# Single edits to a minibinder against a Deinococcus DinB family protein

Target, a DinB family protein from Deinococcus or one domain of it: MPEKNWSRIEPNARYSPQIGALVEMMNYARMTTLQAVEGLTVEQLDAVPAGFFNSIGMLLAHIAAVDRLYQHVSFDERPYEEAEPSVLGGLSMGKQGTPPPTGQSLERLLTELEVSRAATLEAFAAKDDAWLASSLTVPYFLTA

Starting binder, 71 residues: MVLSREALFYIQLLLEMRPYFEIDDDAARIVRGEEEPSSEAEEARERFEDLLDRYGEKESVEEARRVFESL

Computed backbone of the complex, before any changes:
């Protein structure tokens, strides 16, 4: 299998320079996630191994939810409190007592990751490095 | 709190890498029933940290790490 050289980020004409670097780091993170979960069954995705707080299925749902939340807060600049349940689903994890959805296939979970990330990447193409450097007020719990 | 957007997105990246950093990195191996530990998560962490240090805007990365470590 050919290996991409992740020691270097190449320019990407779709994006301004710093946004492009950010996108490549997002692509790296996504690649590691996809490799780690390749081939998992519903039973494996739902399992919570000893010593863990969350199933892998819950973690995948969370990653997609973070993309949706950032669309709402960072790109659309809407208050966190206005987020609808479809934005927030998966953001809370097992430590907070929210039961994860179970019984979802890897294909469905990866589709949600792909859809949410594609929206983020499309939104980045309309922005520039000045926007990326600008400040935003965010709720404290966005990162809890 | 007030963050640069760049810092906010670095927090997002750290959250996506968290399964390799925070949970002993082996959830997938364990659910597959694999007995040998793997260096793949540690290697992924090292490569991600290298990219962030080399290409990330330094003030935004520092701010993101402070916020992330408080979570």
């Amino acid at each position: 299998m050919p290996e991409k050289n992740w020691s270097r980020i190449e320019p990407n004409a779709r994006y301004s320079p710093q946004i492009g670097a950010l996108v490549e780091m997002m692509n790296y993170a996504r690649m590691t996630t996809l490799q780690a979960v390749e081939g998992l069954t519903v039973e494996q995705l739902d399992a919570v191994p000893a010593g863990f707080f969350n199933s892998i299925g819950m973690l995948l749902a969370h990653i997609a939810a973070v993309d949706r939340l950032y669309q709402h807060v960072s790109f659309d600049e809407r208050p966190y409190e206005e987020a609808e349940p479809s934005v927030l689903g998966g953001l809370s994890m097992g430590k907070q007592g929210t039961p994860p959805p179970t019984g979802q296939s890897l294909e469905r979970l990866l589709t949600e990751l792909e859809v949410s990330r594609a929206a983020t990447l499309e939104a980045f193409a309309a922005k520039d490095d000045a926007w990326l450097a600008s400040s935003l007020t965010v709720p404290y719990f966005l990162t809890a | 709190m007030v963050l640069s957007r760049e810092a906010l997105f670095y927090i997002q990246l750290l959250l996506e890498m968290r399964p390799y950093f925070e949970i002993d990195d082996d959830a997938a191996r364990i659910v597959r029933g694999e007995e040998e530990p793997s260096s793949e998560a540690e290697e992924a962490r090292e490569r991600f940290e290298d990219l962030l240090d080399r290409y990330g805007e330094k003030e935004s990365v520092e701010e993101a790490r402070r916020v992330f470590e408080s979570l």

The site was a largely helical face of the target, bordered by a short strand. The binder's N-terminal strand paired with target L136 and V138. Its first helix ran across the face, placing F9 and L13 on hydrophobic side chains and forming salt bridges from R5 to target E77 and from E16 to target R30 and R117. Its second helix covered target I9, M25 and Y28.

All structures were computed, and each outcome is a prediction drawn from a modelled interface, not a measurement. Every mutant was built on the baseline, the best design up to that point, and compared with it.

## 1. A28L

Binder A28, in the first helix, only grazed target A36 and I56. Replacing it with leucine was a probable wash for predicted binding. The longer side chain rested on both residues, but binder V31 lost its packing against target Q44, which may have offset the gain. The edit was not kept.

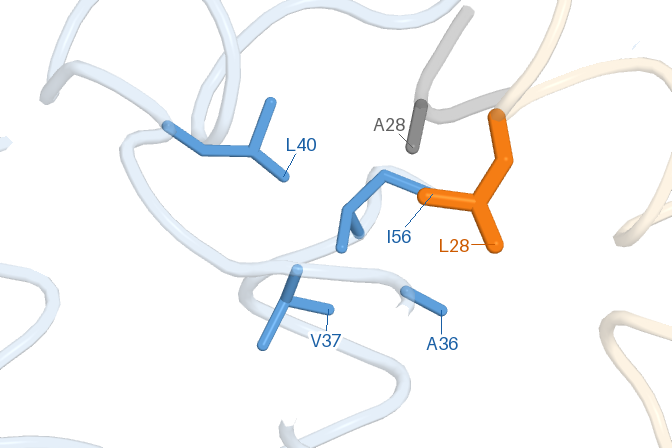
A28L near target A36, V37, L40 and I56, with the old side chain in gray, the new one in orange and target residues in blue. Only one of the repeated predictions is pictured each time, with dashes for its possible hydrogen bonds; the discussion ignores those that don't recur across predictions.

## 2. L51V

Binder L51, in the second helix, lay against target I9, M25 and Y28. Carrying L51V, the binder was predicted to attach less firmly. Valine touched target S7 and I9 but no longer M25 or Y28, and binder R47 also came off Y28. The shorter side chain probably could not span this hydrophobic patch, so leucine stayed.

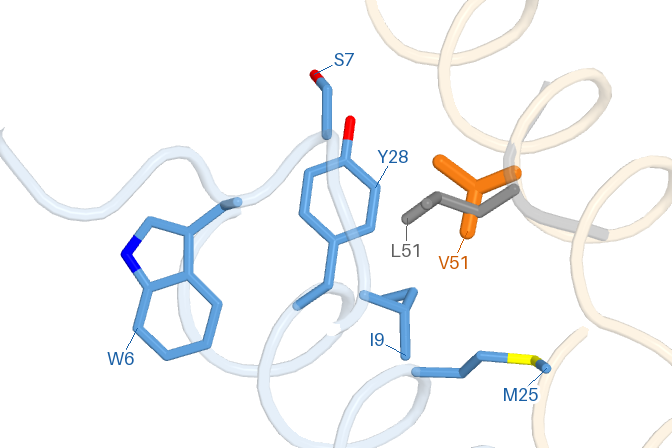
L51V with target W6, S7, I9, M25 and Y28.

## 3. L3K

Binder L3, in the strand, formed a backbone hydrogen bond with target L136. With L3K, the modelled complex appeared as stable as the baseline. Lysine kept that bond, while the backbone pairing with target V138 passed from binder M1 to V2. A position that works through its backbone plausibly depends little on its side chain. The baseline was unchanged.

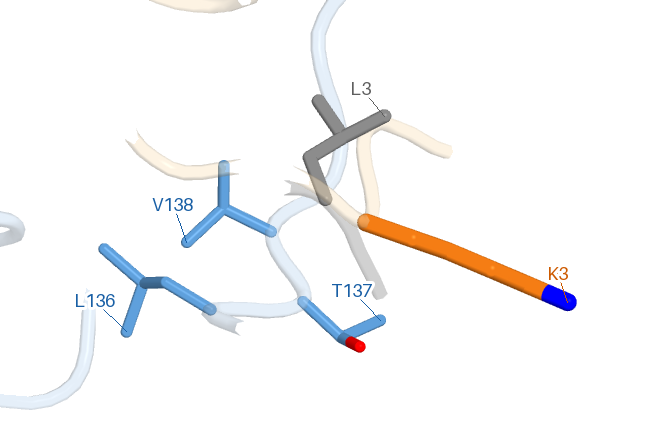
L3K beside target L136, T137 and V138.

## 4. E36D

Binder E36 sat in a loop and had no lasting contact with the target. When E36D was applied, predicted binding stayed flat. Aspartate made no lasting contact either, as might be expected when an acid away from the interface is merely shortened. The edit was set aside.

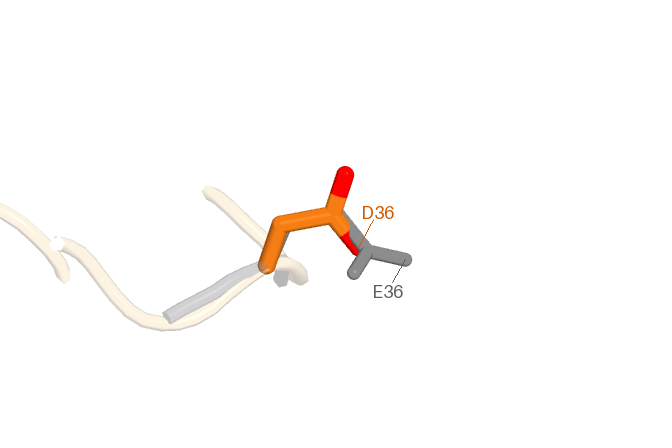
E36D, with no target residue near enough to be drawn.

## 5. E57L

Binder E57, in the loop after the second helix, brushed target Q18. Changing it to leucine was predicted to be a large impairment. Leucine settled against target M25, while binder E6 lost both its hydrogen bond and its packing with target Q18. The new hydrophobic contact may have come at the expense of the polar arrangement around Q18, although the contacts do not fully explain so large a drop. Glutamate was retained.

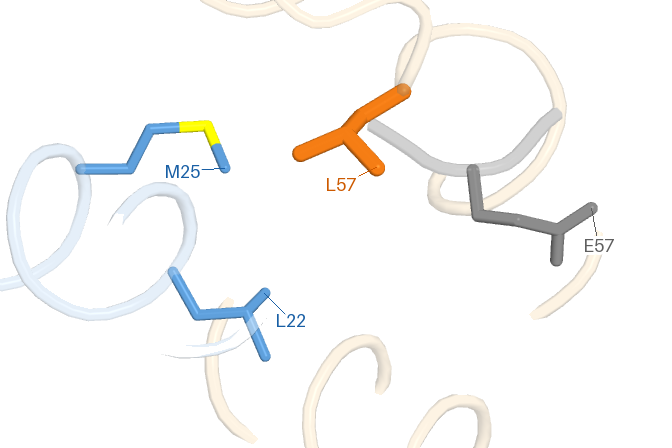
E57L near target L22 and M25, with the old binder overlaid on the new pose.

## 6. R54I

Binder R54, in the second helix, donated a hydrogen bond to the backbone of target S7. The R54I binder was expected to attach about as firmly as the baseline. Isoleucine lost the bond and found no steady replacement, suggesting that this contact with a target loop contributed little. The edit was not carried forward.

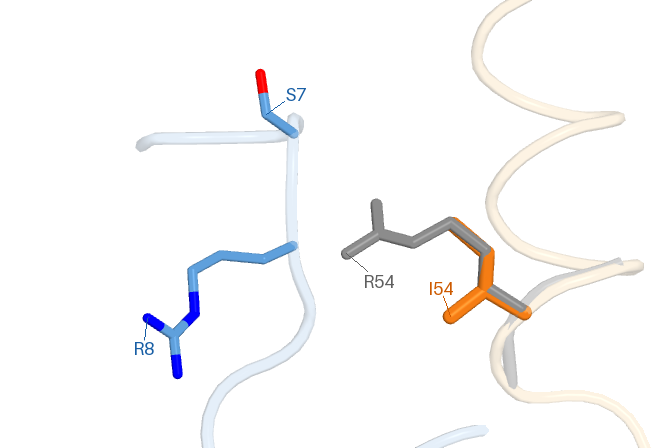
R54I beside target S7 and R8.

## 7. L13F

Binder L13, in the first helix, rested on target M25 and M26. With L13F, the computed complex appeared less stable than the baseline. Phenylalanine kept both contacts and also reached target A29, so lost contacts do not explain the result. The rigid ring may have fitted less comfortably in a space suited to leucine, which stayed.

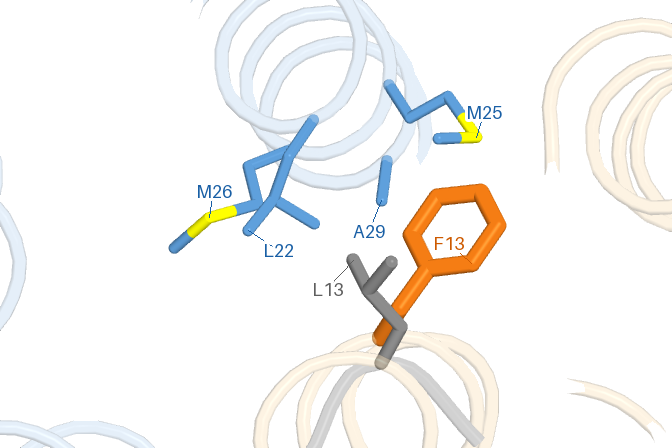
L13F among target L22, M25, M26 and A29.

## 8. L8V

Binder L8, in the first helix, packed against target Y70 and V138, and its backbone hydrogen-bonded to Y70. Applying L8V left predicted binding level. Valine kept the packing and added target L136, but the hydrogen bond disappeared, as did the contact between binder F9 and target Y70. The smaller hydrophobic residue apparently sufficed here, but it was not adopted.

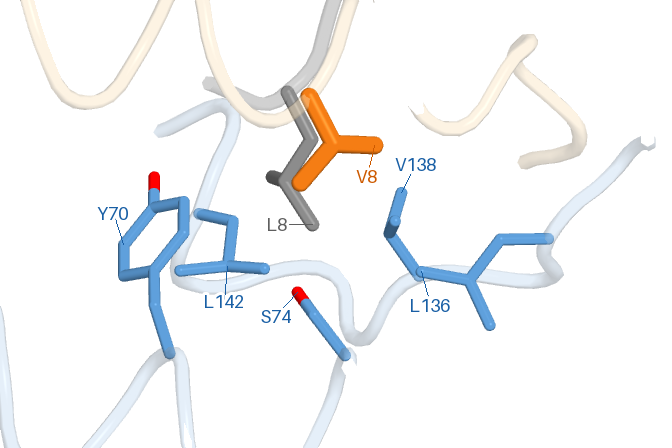
L8V with target Y70, S74, L136, V138 and L142.

## 9. V2H

Binder V2, in the strand, made only glancing contact with target S135, L136 and T137. Histidine in its place was a probable wash in the model. It packed against target T137 and hydrogen-bonded to it, while binder M1 lost its packing on target V138. The gain and loss may have cancelled, and the baseline stood.

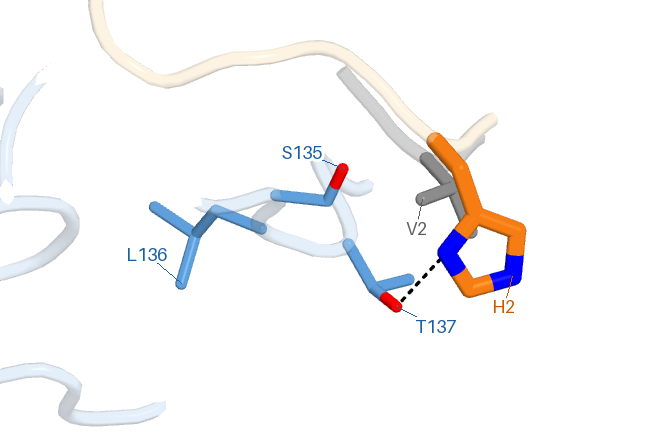
V2H alongside target S135, L136 and T137.

## 10. P19D

Binder P19, in the first helix, touched target L59. Carrying P19D, the binder was predicted to attach more firmly. Aspartate kept that contact, reached target I63 and formed a hydrogen bond with target H62. Nearby, binder E22 gained a hydrogen bond to target N54 and packing on L59.

A carboxylate is a good partner for histidine, and removing proline restores a backbone NH to the helix; either could have helped. P19D became the baseline.

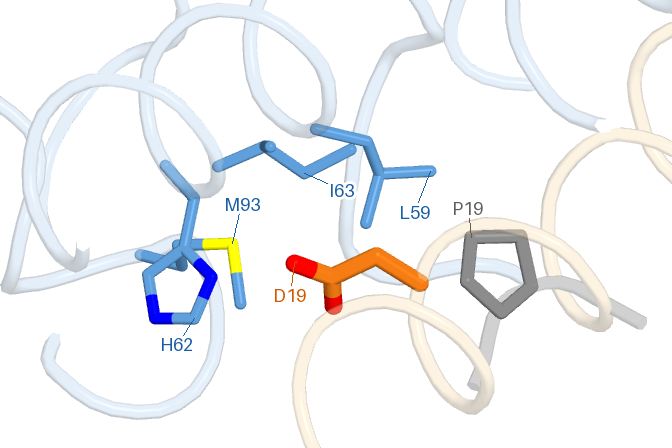
P19D with target L59, H62, I63 and M93.

## 11. Y55M

Binder Y55, in the second helix, lay against target R8 and I9. Its side chain hydrogen-bonded to the backbone of I9, and its own backbone to target Q18. With Y55M, the modelled complex appeared less stable than the baseline.

Methionine only skimmed target Q18, A21 and M25, and binder E6 lost its hold on Q18. Tyrosine's ring and hydroxyl probably secured the target's N-terminal loop in a way that a flexible, nonpolar side chain could not. The edit was dropped.

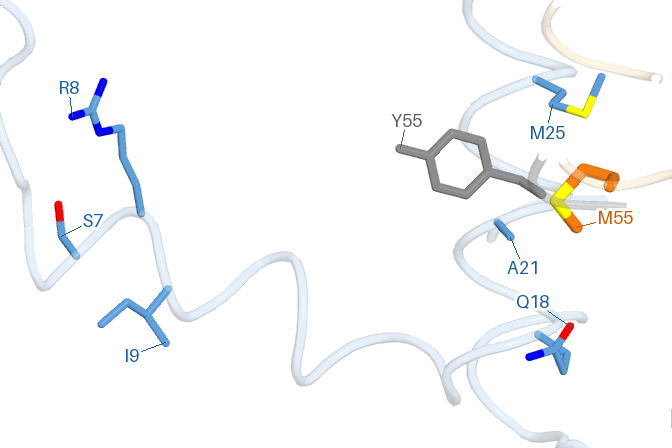
Y55M near target S7, R8, I9, Q18, A21 and M25.

## 12. Y20H

Binder Y20, in the first helix, covered target T32 and A36. When Y20H was applied, computed binding held roughly steady. The smaller ring kept only T32. Further along the helix, contacts were traded: binder D26 gained target P49 and I56, for example, while binder A27 lost I56. These shifts may have balanced out, and tyrosine remained.

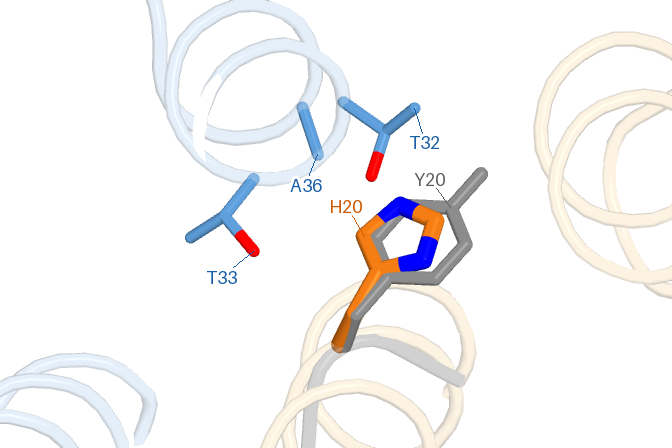
Y20H beside target T32, T33 and A36.

## 13. S4N

Binder S4, at the end of the strand, lightly touched the target from L132 to S135. S4N was predicted to make little difference. Asparagine rested on target A133 without forming a hydrogen bond, probably too small an addition to matter. The baseline remained the P19D design.

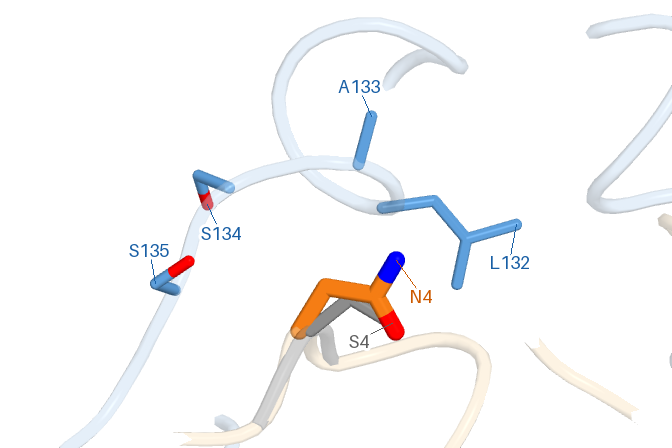
S4N next to target L132, A133, S134 and S135.

## 14. A44R

Binder A44, in the second helix, hydrogen-bonded to target Y28 through its backbone. Carrying A44R, the binder was expected to attach more firmly. Arginine preserved that bond, packed along target Y28, T32 and Q35, and added a hydrogen bond to Q35. Some packing also shifted around binder residues 23 to 27.

The long aliphatic stem and polar tip of arginine probably suited a surface that mixes an aromatic ring with polar groups. The edit was kept, making P19D/A44R the baseline.

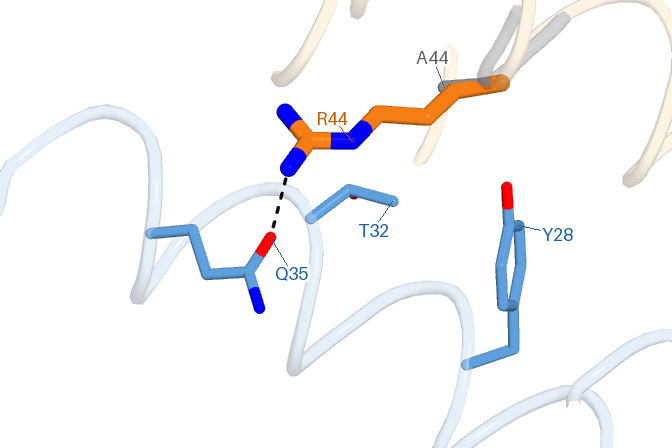
A44R with target Y28, T32 and Q35.

## 15. E6V

Binder E6, early in the first helix, packed against target Q18 and L132, hydrogen-bonding to Q18 and, backbone to backbone, to L132. With E6V, the predicted complex appeared less stable than the baseline. Valine kept the L132 contacts but not those with Q18, and binder Y10 lost its hydrogen bond to Q18 as well. Depriving the glutamine of these polar partners was the likely cost, and the edit was discarded.

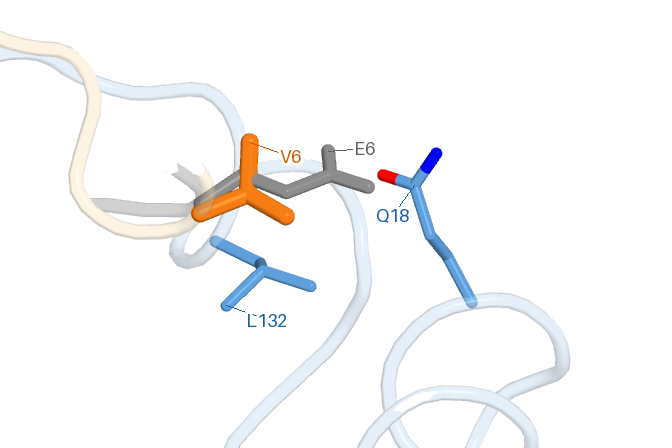
E6V with target Q18 and L132.

## 16. I23V

Binder I23, in the first helix, sat against target I56 and L59. When I23V was applied, predicted binding went down. Valine touched the same residues, but binder D25 came off target F52 and binder D26 came off target P49 and I56, despite new contacts from neighboring positions. Losing a methyl group may have left the hydrophobic patch less well filled. Isoleucine was retained.

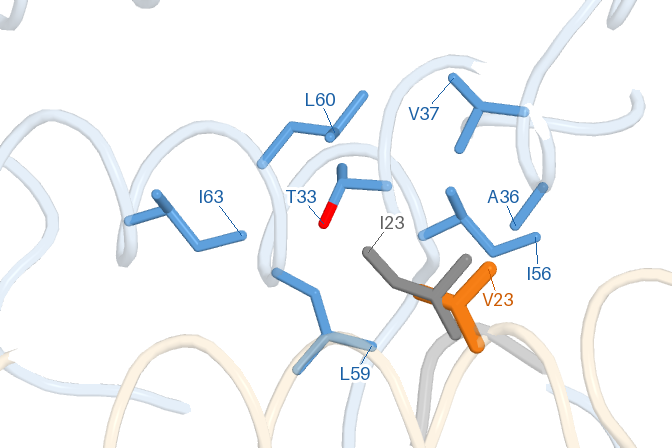
I23V among target T33, A36, V37, I56, L59, L60 and I63.

## Final design

The best design overall was P19D/A44R: MVLSREALFYIQLLLEMRDYFEIDDDAARIVRGEEEPSSEAEERRERFEDLLDRYGEKESVEEARRVFESL

It was predicted to bind far better than the starting design, and its interface was modelled with confidence.

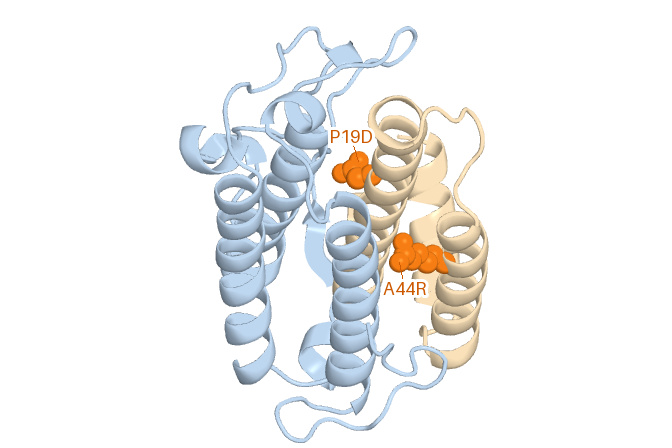
The final complex, with the target in pale blue, the binder in pale orange and the changed side chains, D19 and R44, as orange spheres.

## What the target wants from a binder

The predictions favored closely fitted aliphatic residues on the hydrophobic face: binder L13 on target M25 and M26, I23 on target I56 and L59, and L51 on target I9, M25 and Y28. Binder R5, F9, Q12 and E16 also made extensive contacts, but they were never edited, so their importance is inferred from the models alone.

Around this core, the predictions favored polar side chains that reach a partner. These were aspartate at binder position 19 for target H62, arginine at 44 for target Y28 and Q35, tyrosine at 55 for target R8 and I9, and glutamate at 6 for target Q18. Binder positions 2, 3, 4, 8, 20, 28, 36 and 54 tolerated the one substitution tried at each, without predicted gain.

The predictions argued against shortening binder I23 or L51, enlarging L13 to phenylalanine, and placing nonpolar residues near target Q18. E6V, Y55M and E57L each broke the hydrogen bond between binder E6 and target Q18, and each weakened predicted binding, E57L severely.